# Mutating a minibinder against a Thoeris anti-defense Tad2 family protein

The target is a Thoeris anti-defense Tad2 family protein from unclassified Blautia.

Target sequence: MNIYNAVKQALQEKKVMYRREVAELLGCNIAVVIKPTNSYGCCVIETVRRMEGKWVVEKAGTLWNPTADDLQAEDWTSLE

Starting binder: GSEKEVKEKLAEIAENFDKASAKELDKAIELIVDMMVKKGKLGKSVKKEMIEALKEARKEGEFKKKDIKKLLKVIN

All structures and binding effects here are computed predictions; none is measured in the laboratory.

## Round 1: E56D

Binder Glu56, in helix 3, rests against target Ile30. Computed binding for E56D is essentially unchanged, so the starting design remains the template. Asp56 gives up that packing and sits near the like-charged target Glu58, but the shorter acid appears tolerable.

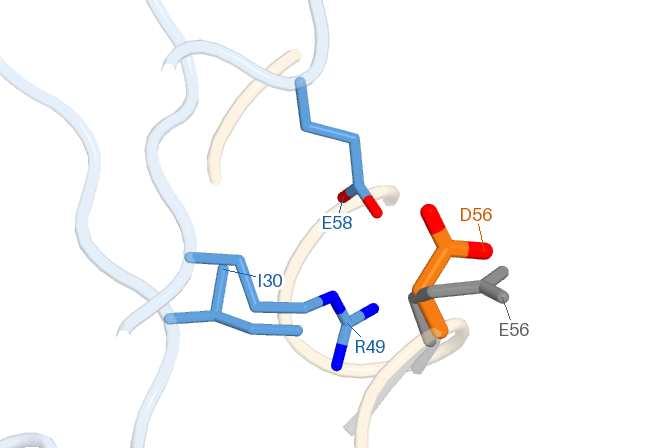
E56D near target Ile30, Arg49 and Glu58, with the old side chain gray, the new one orange and target residues blue. Only one of the repeated predictions is pictured each time, with dashes for its possible hydrogen bonds; the description keeps to bonds found in a majority of the models.

## Round 2: G40A, E49Y

Binder loop residue Gly40 grazes target Asp69, while Glu49 in helix 3 lies on target Val32 and Ile45 and salt-bridges Lys59. Against the template, the pair is predicted to be equivalent and is not kept. Tyr49 preserves the packing without the salt bridge, and Ala40 meets target Glu21 and hydrogen-bonds to Arg19 through the backbone. Gains and losses may cancel.

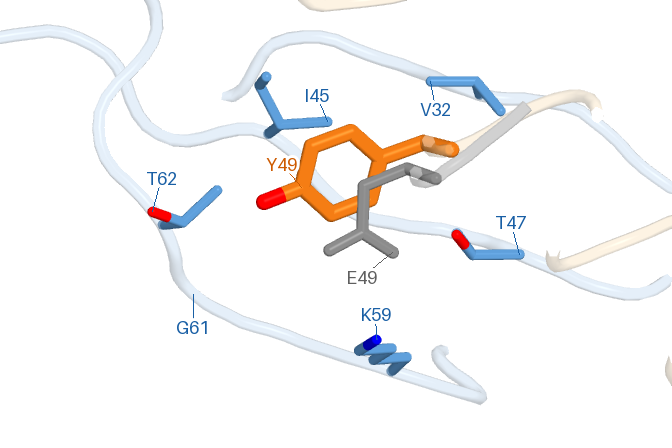
E49Y with target Val32, Ile45 and Lys59.

## Round 3: A53G, L54M

In binder helix 3, Ala53 brushes target Ile30, Val32 and Thr47, and Leu54 contacts target Leu26. The variant is modelled as an equally good binder, and the template stays. The pose shifts: Gly53 touches little, and Met54 moves to target Ile30, plausibly trading one hydrophobic contact for another.

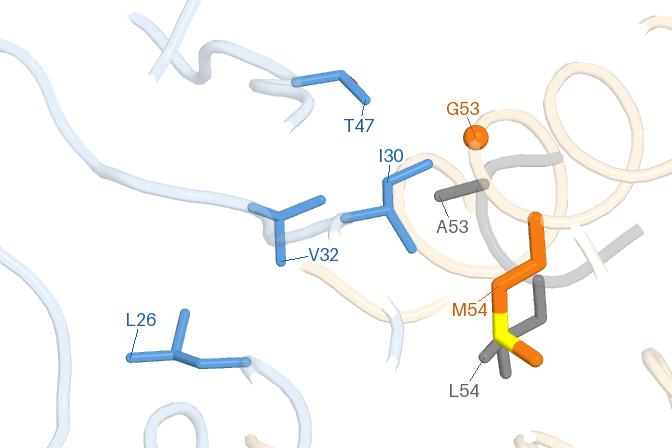
A53G and L54M with target Leu26, Ile30, Val32 and Thr47.

## Round 4: A57Q

Binder Ala57, in helix 3, only just reaches target Cys28 and Ile30. The prediction for A57Q is greatly improved binding, and it becomes the template. Gln57 lies against target Leu26 and Ile30 and hydrogen-bonds to the Gly27 backbone. Its length probably lets it cover nonpolar surface while placing its amide at the target loop.

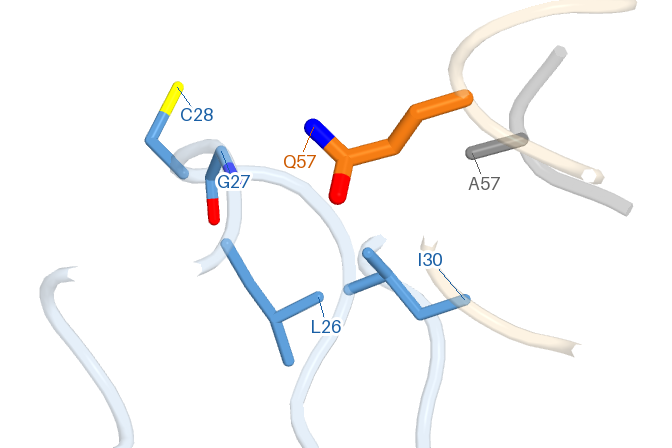
A57Q with target Leu26, Gly27, Cys28 and Ile30.

## Round 5: A53R

Binder Ala53 now nestles against target Leu26 and Ile30. Computed for A53R: much weaker binding, so it is discarded. Arg53 reaches target Ile30, Val32 and Thr47 and salt-bridges Glu58, but leaves Leu26 and approaches the positive Arg49. Bulk and charge repulsion in a snug site likely outweigh the added contacts.

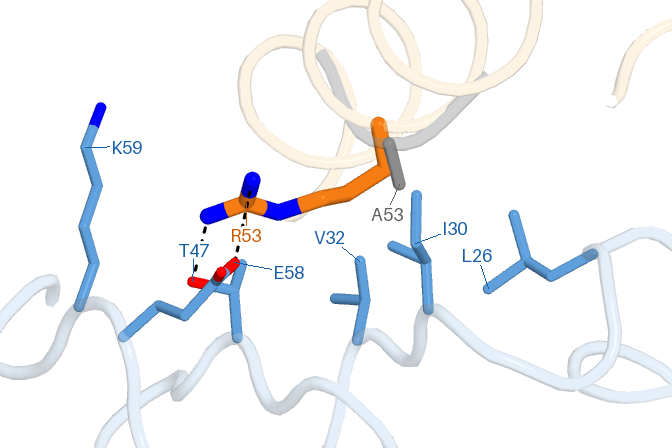
A53R with target Leu26, Ile30, Val32, Thr47 and Glu58.

## Round 6: S45L

Binder Ser45, early in helix 3, sits against target Asn65 and hydrogen-bonds to its backbone. Predicted binding for S45L falls far below the template's, and the mutation is dropped. No reliable placement of the binder emerges. Leucine lacks the hydroxyl and may be too large so close to the target backbone.

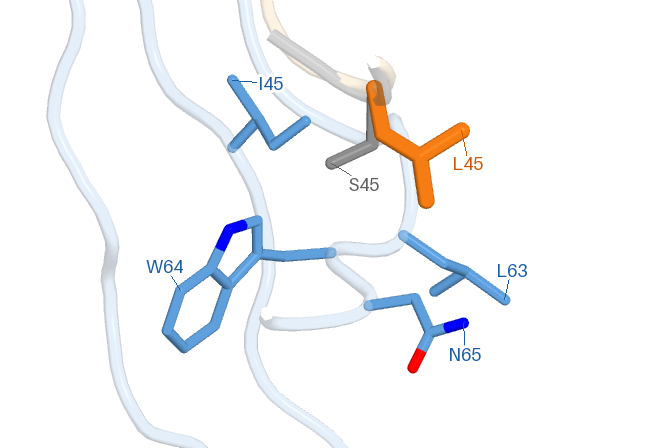
S45L with target Leu63, Trp64 and Asn65.

## Round 7: D18P, Q57K, E62T, K70V

Binder Gln57 holds the target's Leu26, Gly27 and Ile30, and Lys70 in helix 4 hydrogen-bonds to the target Glu24 backbone. Binder loop residue Glu62 skims target Asn29; Asp18 in helix 1 has no lasting partner. Together the mutations are predicted to make binding much worse, and none is kept.

Lys57 contacts target Leu26 and its backbone but loses Gly27 and Ile30. Val70 forfeits the hydrogen bond, while Pro18 and Thr62 make no consistent contact. The lost interactions could be responsible, as could proline straining helix 1.

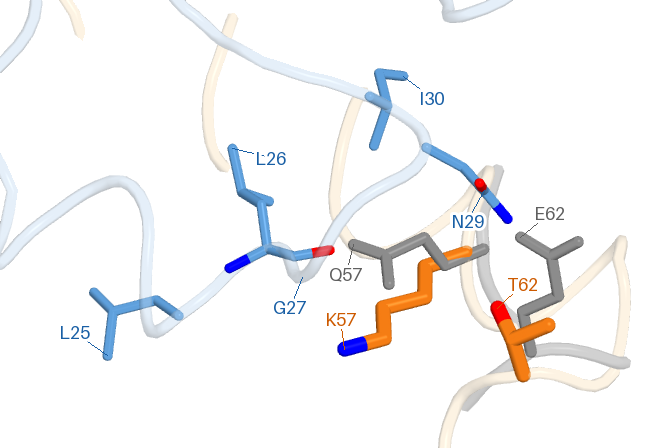
Q57K and E62T with target Leu26, Gly27, Asn29 and Ile30.

## Round 8: G43M, A53P, E62D, K70R

Binder loop residues Gly43 and Glu62 lightly touch target Thr67 and Asn29, respectively. Binder Ala53 lies on target Leu26 and Ile30, and Lys70 bonds to the target Glu24 backbone. Against the template, the predicted result is weaker binding, and the set is dropped.

In a shifted pose, Met43 settles among target Arg19, Ile34, Trp64, Asp70 and Trp76, and Asp62 pairs with target Arg49. However, Pro53 packs only on target Thr47, and Arg70 loses the hydrogen bond. Proline may distort helix 3, though its effect is not isolated.

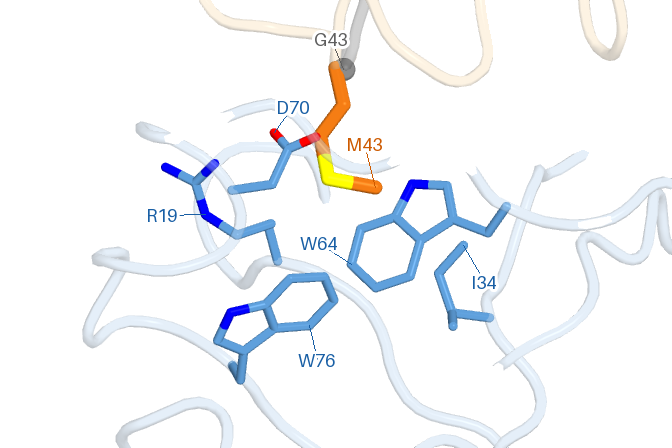
G43M with target Arg19, Ile34, Trp64, Asp70 and Trp76, the old binder overlaid on the new pose.

## Round 9: S45K, M50F, E62V, K70V

Binder Met50, in helix 3, covers target Val22, Leu25, Leu26 and Val32. Binder Ser45 and Lys70 bond to the target backbone at Asn65 and Glu24, and Glu62 grazes target Asn29. The variant is predicted to be a far weaker binder, so the template stands. Its position on the target is uncertain. Replacing Ser45 is a suspect, given round 6, but the other mutations may contribute.

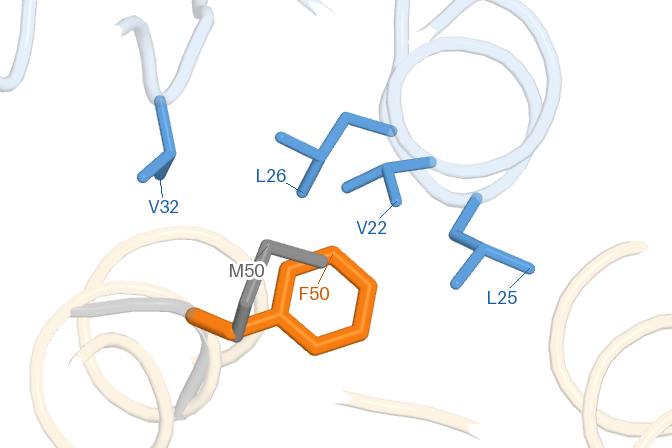
M50F with target Val22, Leu25, Leu26 and Val32, the variant overlaid on the template's pose.

## Round 10: E56W

In this template, binder Glu56 salt-bridges target Arg49. Modelling E56W gives severely impaired binding, and it is set aside. Trp56 packs and hydrogen-bonds with target Glu58, while the pose shifts and binder Ser45 leaves target Asn65. A bulky neutral ring seems a poor substitute for the acid.

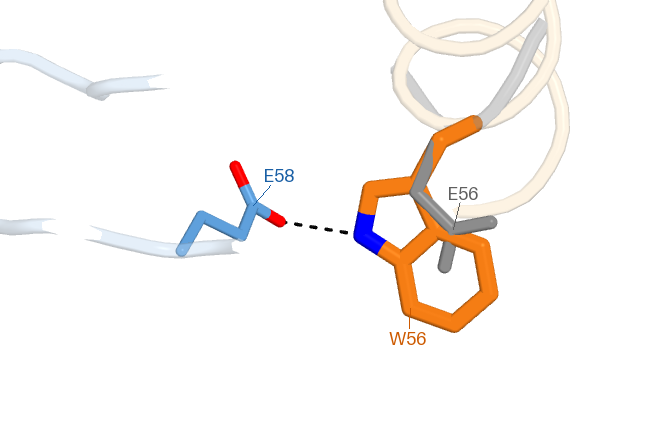
E56W with target Glu58, the old binder overlaid on the new pose.

## Round 11: E49A, I68F

Binder Glu49 lies on target Val32 and Ile45 and hydrogen-bonds to Thr62; binder Ile68, in helix 4, has no regular target contact. Computed binding is tighter, and both mutations enter the template. Ala49 retains only target Val32, and Phe68 stays off the interface, so the contacts do not explain the gain. Removing a charge from a nonpolar patch may help, as may a change in the binder's own packing.

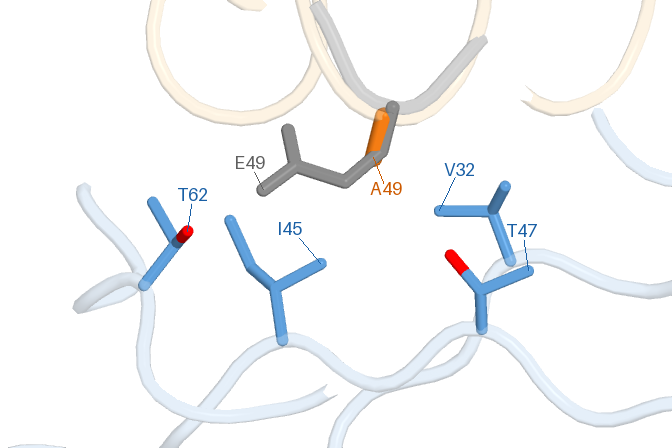
E49A with target Val32, Ile45, Thr47 and Thr62.

## Round 12: A53L, E60D

Binder Ala53 fits against target Leu26 and Ile30, and Glu60 in helix 3 pairs with target Arg49. Predicted binding is much lower than the template's, and neither mutation is kept. Asp60 preserves the salt bridge, but Leu53 exchanges target Leu26 for Thr47. The pose shifts, pulling binder Ala49 off target Val32. As in round 5, crowding at position 53 is a plausible cause.

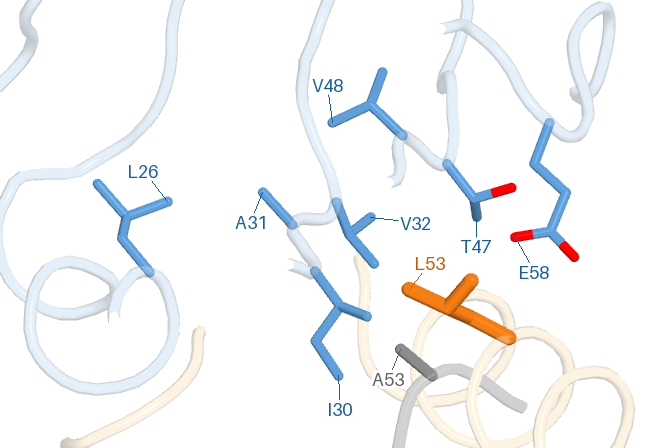
A53L with target Leu26, Ile30, Val32 and Thr47.

## Round 13: E56K

Binder Glu56 now only brushes target Ile30 and Arg49. E56K is predicted to make the binder hold the target far less well, and is discarded. Lys56 salt-bridges target Glu58, but the binder moves and Ser45 loses its bond to target Asn65. With round 10, this suggests that an acid near target Arg49 helps maintain the pose.

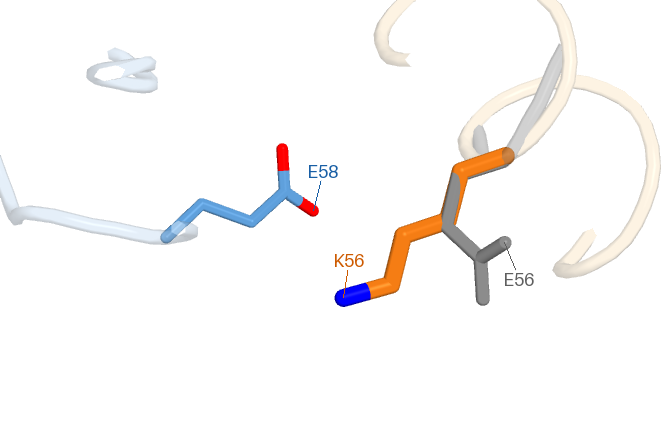
E56K with target Glu58, the old binder overlaid on the new pose.

## Round 14: V46W, M50F

In binder helix 3, Val46 touches target Ile45, and Met50 spans target Val22, Leu25, Leu26 and Val32. The pair is computed to be weaker than the template and is dropped. Trp46 reaches target Val22, Val32, Ile34 and Trp64, while Phe50 keeps methionine's partners except Val32. Despite the broader contact, aromatic rings a helical turn apart may crowd this surface.

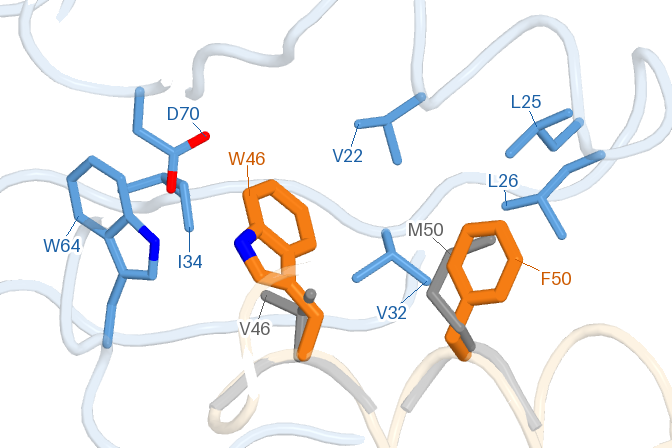
V46W and M50F with target Val22, Leu25, Leu26, Val32, Ile34 and Trp64.

## Round 15: M50P, L54S

Binder Met50 covers the hydrophobic patch around target Leu26, which binder Leu54 also touches. The variant is expected to be a much weaker binder, leaving the template unchanged. No dependable binding arrangement is found. Both mutations remove nonpolar bulk, and proline probably also disrupts helix 3.

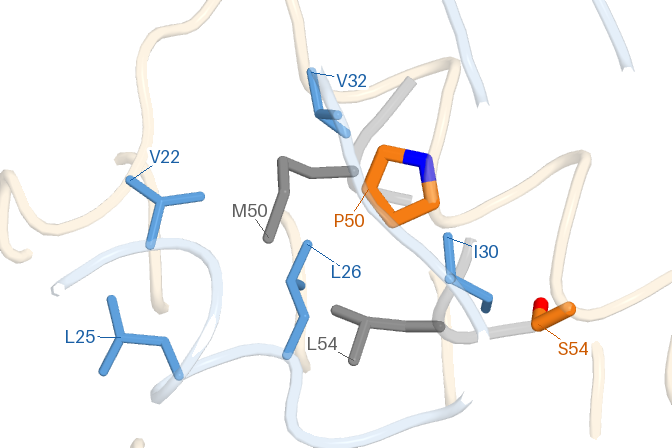
M50P and L54S with target Val22, Leu25, Leu26 and Val32.

## Round 16: V46A, K48E, E52I, E56D

Along binder helix 3, Val46 contacts target Ile45, and Glu56 grazes target Ile30 and Arg49. Target Lys59 salt-bridges binder Glu52 but also lies near the like-charged binder Lys48. The model predicts improved binding, and all four mutations join the template.

Glu48 takes over the salt bridge to target Lys59, and Ile52 packs against target Thr47 and Lys59. Asp56 pairs with target Arg49 and touches Ile30 and Glu58, despite sharing the latter's charge. Ala46 recedes from target Ile45, which binder Ala49 now contacts, along with a backbone hydrogen bond to target Thr47. Better charge matching and a closer fit are likely contributors, but no mutation can be credited individually; E56D alone was neutral on the starting design.

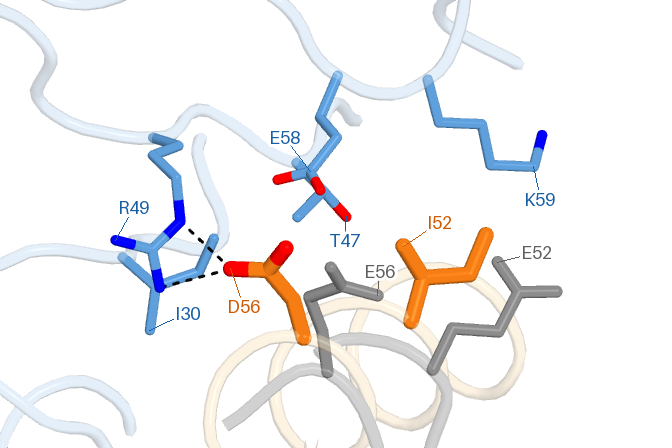
E52I and E56D with target Ile30, Thr47, Arg49, Glu58 and Lys59.

## Round 17: E60F, K70G

Binder Glu60 rests on target Arg49, and binder Lys70 bonds to the target Glu24 backbone. Computed binding is much weaker, so the template is retained. Phe60 still touches target Arg49, but Gly70 loses the hydrogen bond, and the pose shifts. Losing an acid beside the arginine or loosening helix 4 with glycine could each contribute.

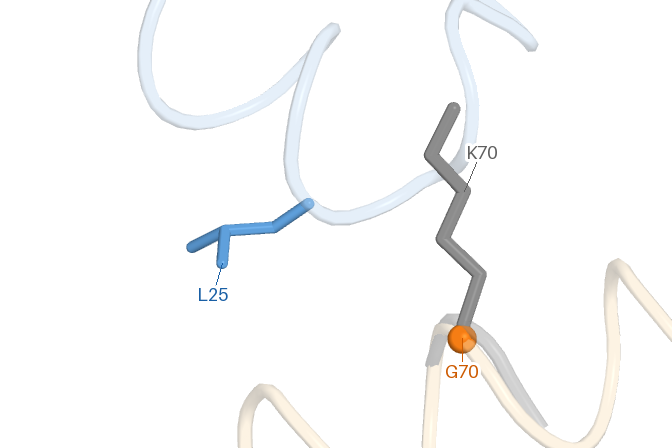
K70G with target Leu25, the old binder overlaid on the new pose.

## Round 18: E48D, L54A, D56N, E62I

Binder Glu48 pairs with target Lys59, and binder Leu54 rests on target Leu26. Binder Asp56 and Glu62 both salt-bridge target Arg49, with Glu62 also bonding to target Asn29. Predicted binding drops far below the template's, and the set is not kept.

Asp48 appears too short for target Lys59, Asn56 hydrogen-bonds to target Glu58, and Ala54 and Ile62 make only glancing contact. Losing the salt bridges and hydrophobic packing together probably explains the decline.

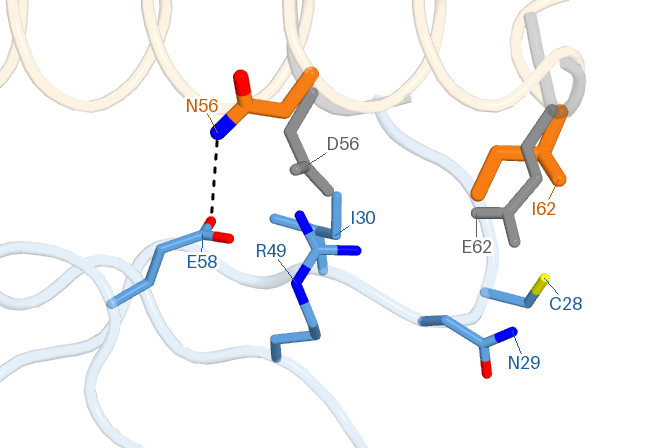
D56N and E62I with target Asn29, Ile30, Arg49 and Glu58.

## What the predictions favor

The best design comes from round 16 and carries V46A, K48E, E49A, E52I, E56D, A57Q and I68F. It is predicted to bind far better than the start, with a confidently modelled interface.

Final binder: GSEKEVKEKLAEIAENFDKASAKELDKAIELIVDMMVKKGKLGKSAKEAMIIALKDQRKEGEFKKKDFKKLLKVIN

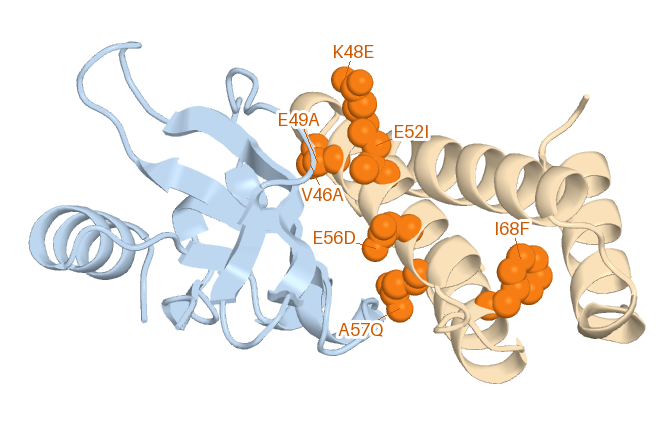
The final complex, with the target pale blue, the binder pale orange and side chains that differ from the start as orange spheres.

Binder helix 3 carries most of the interface. The predictions favor nonpolar side chains at 50 and 54 over the target's Leu26 patch, and a small residue at 53. Glutamine at 57, reaching the target Gly27 backbone, gives the clearest isolated gain. Serine suits position 45, against target Asn65. In helix 4, Lys70 bonds to the target Glu24 backbone, while Leu71 and Val74 cover target Leu25.

Acids are favored at binder 56, 60 and 62 around target Arg49, and glutamate at 48 opposite target Lys59. Ala46, Ala49 and Ile52 suit the target strands around Ile45 and Thr47, though they are only tested alongside other mutations.

The predictions argue against bulk at binder 45 or 53, lysine or tryptophan at 56, aromatics at both 46 and 50, and probably proline within helix 3.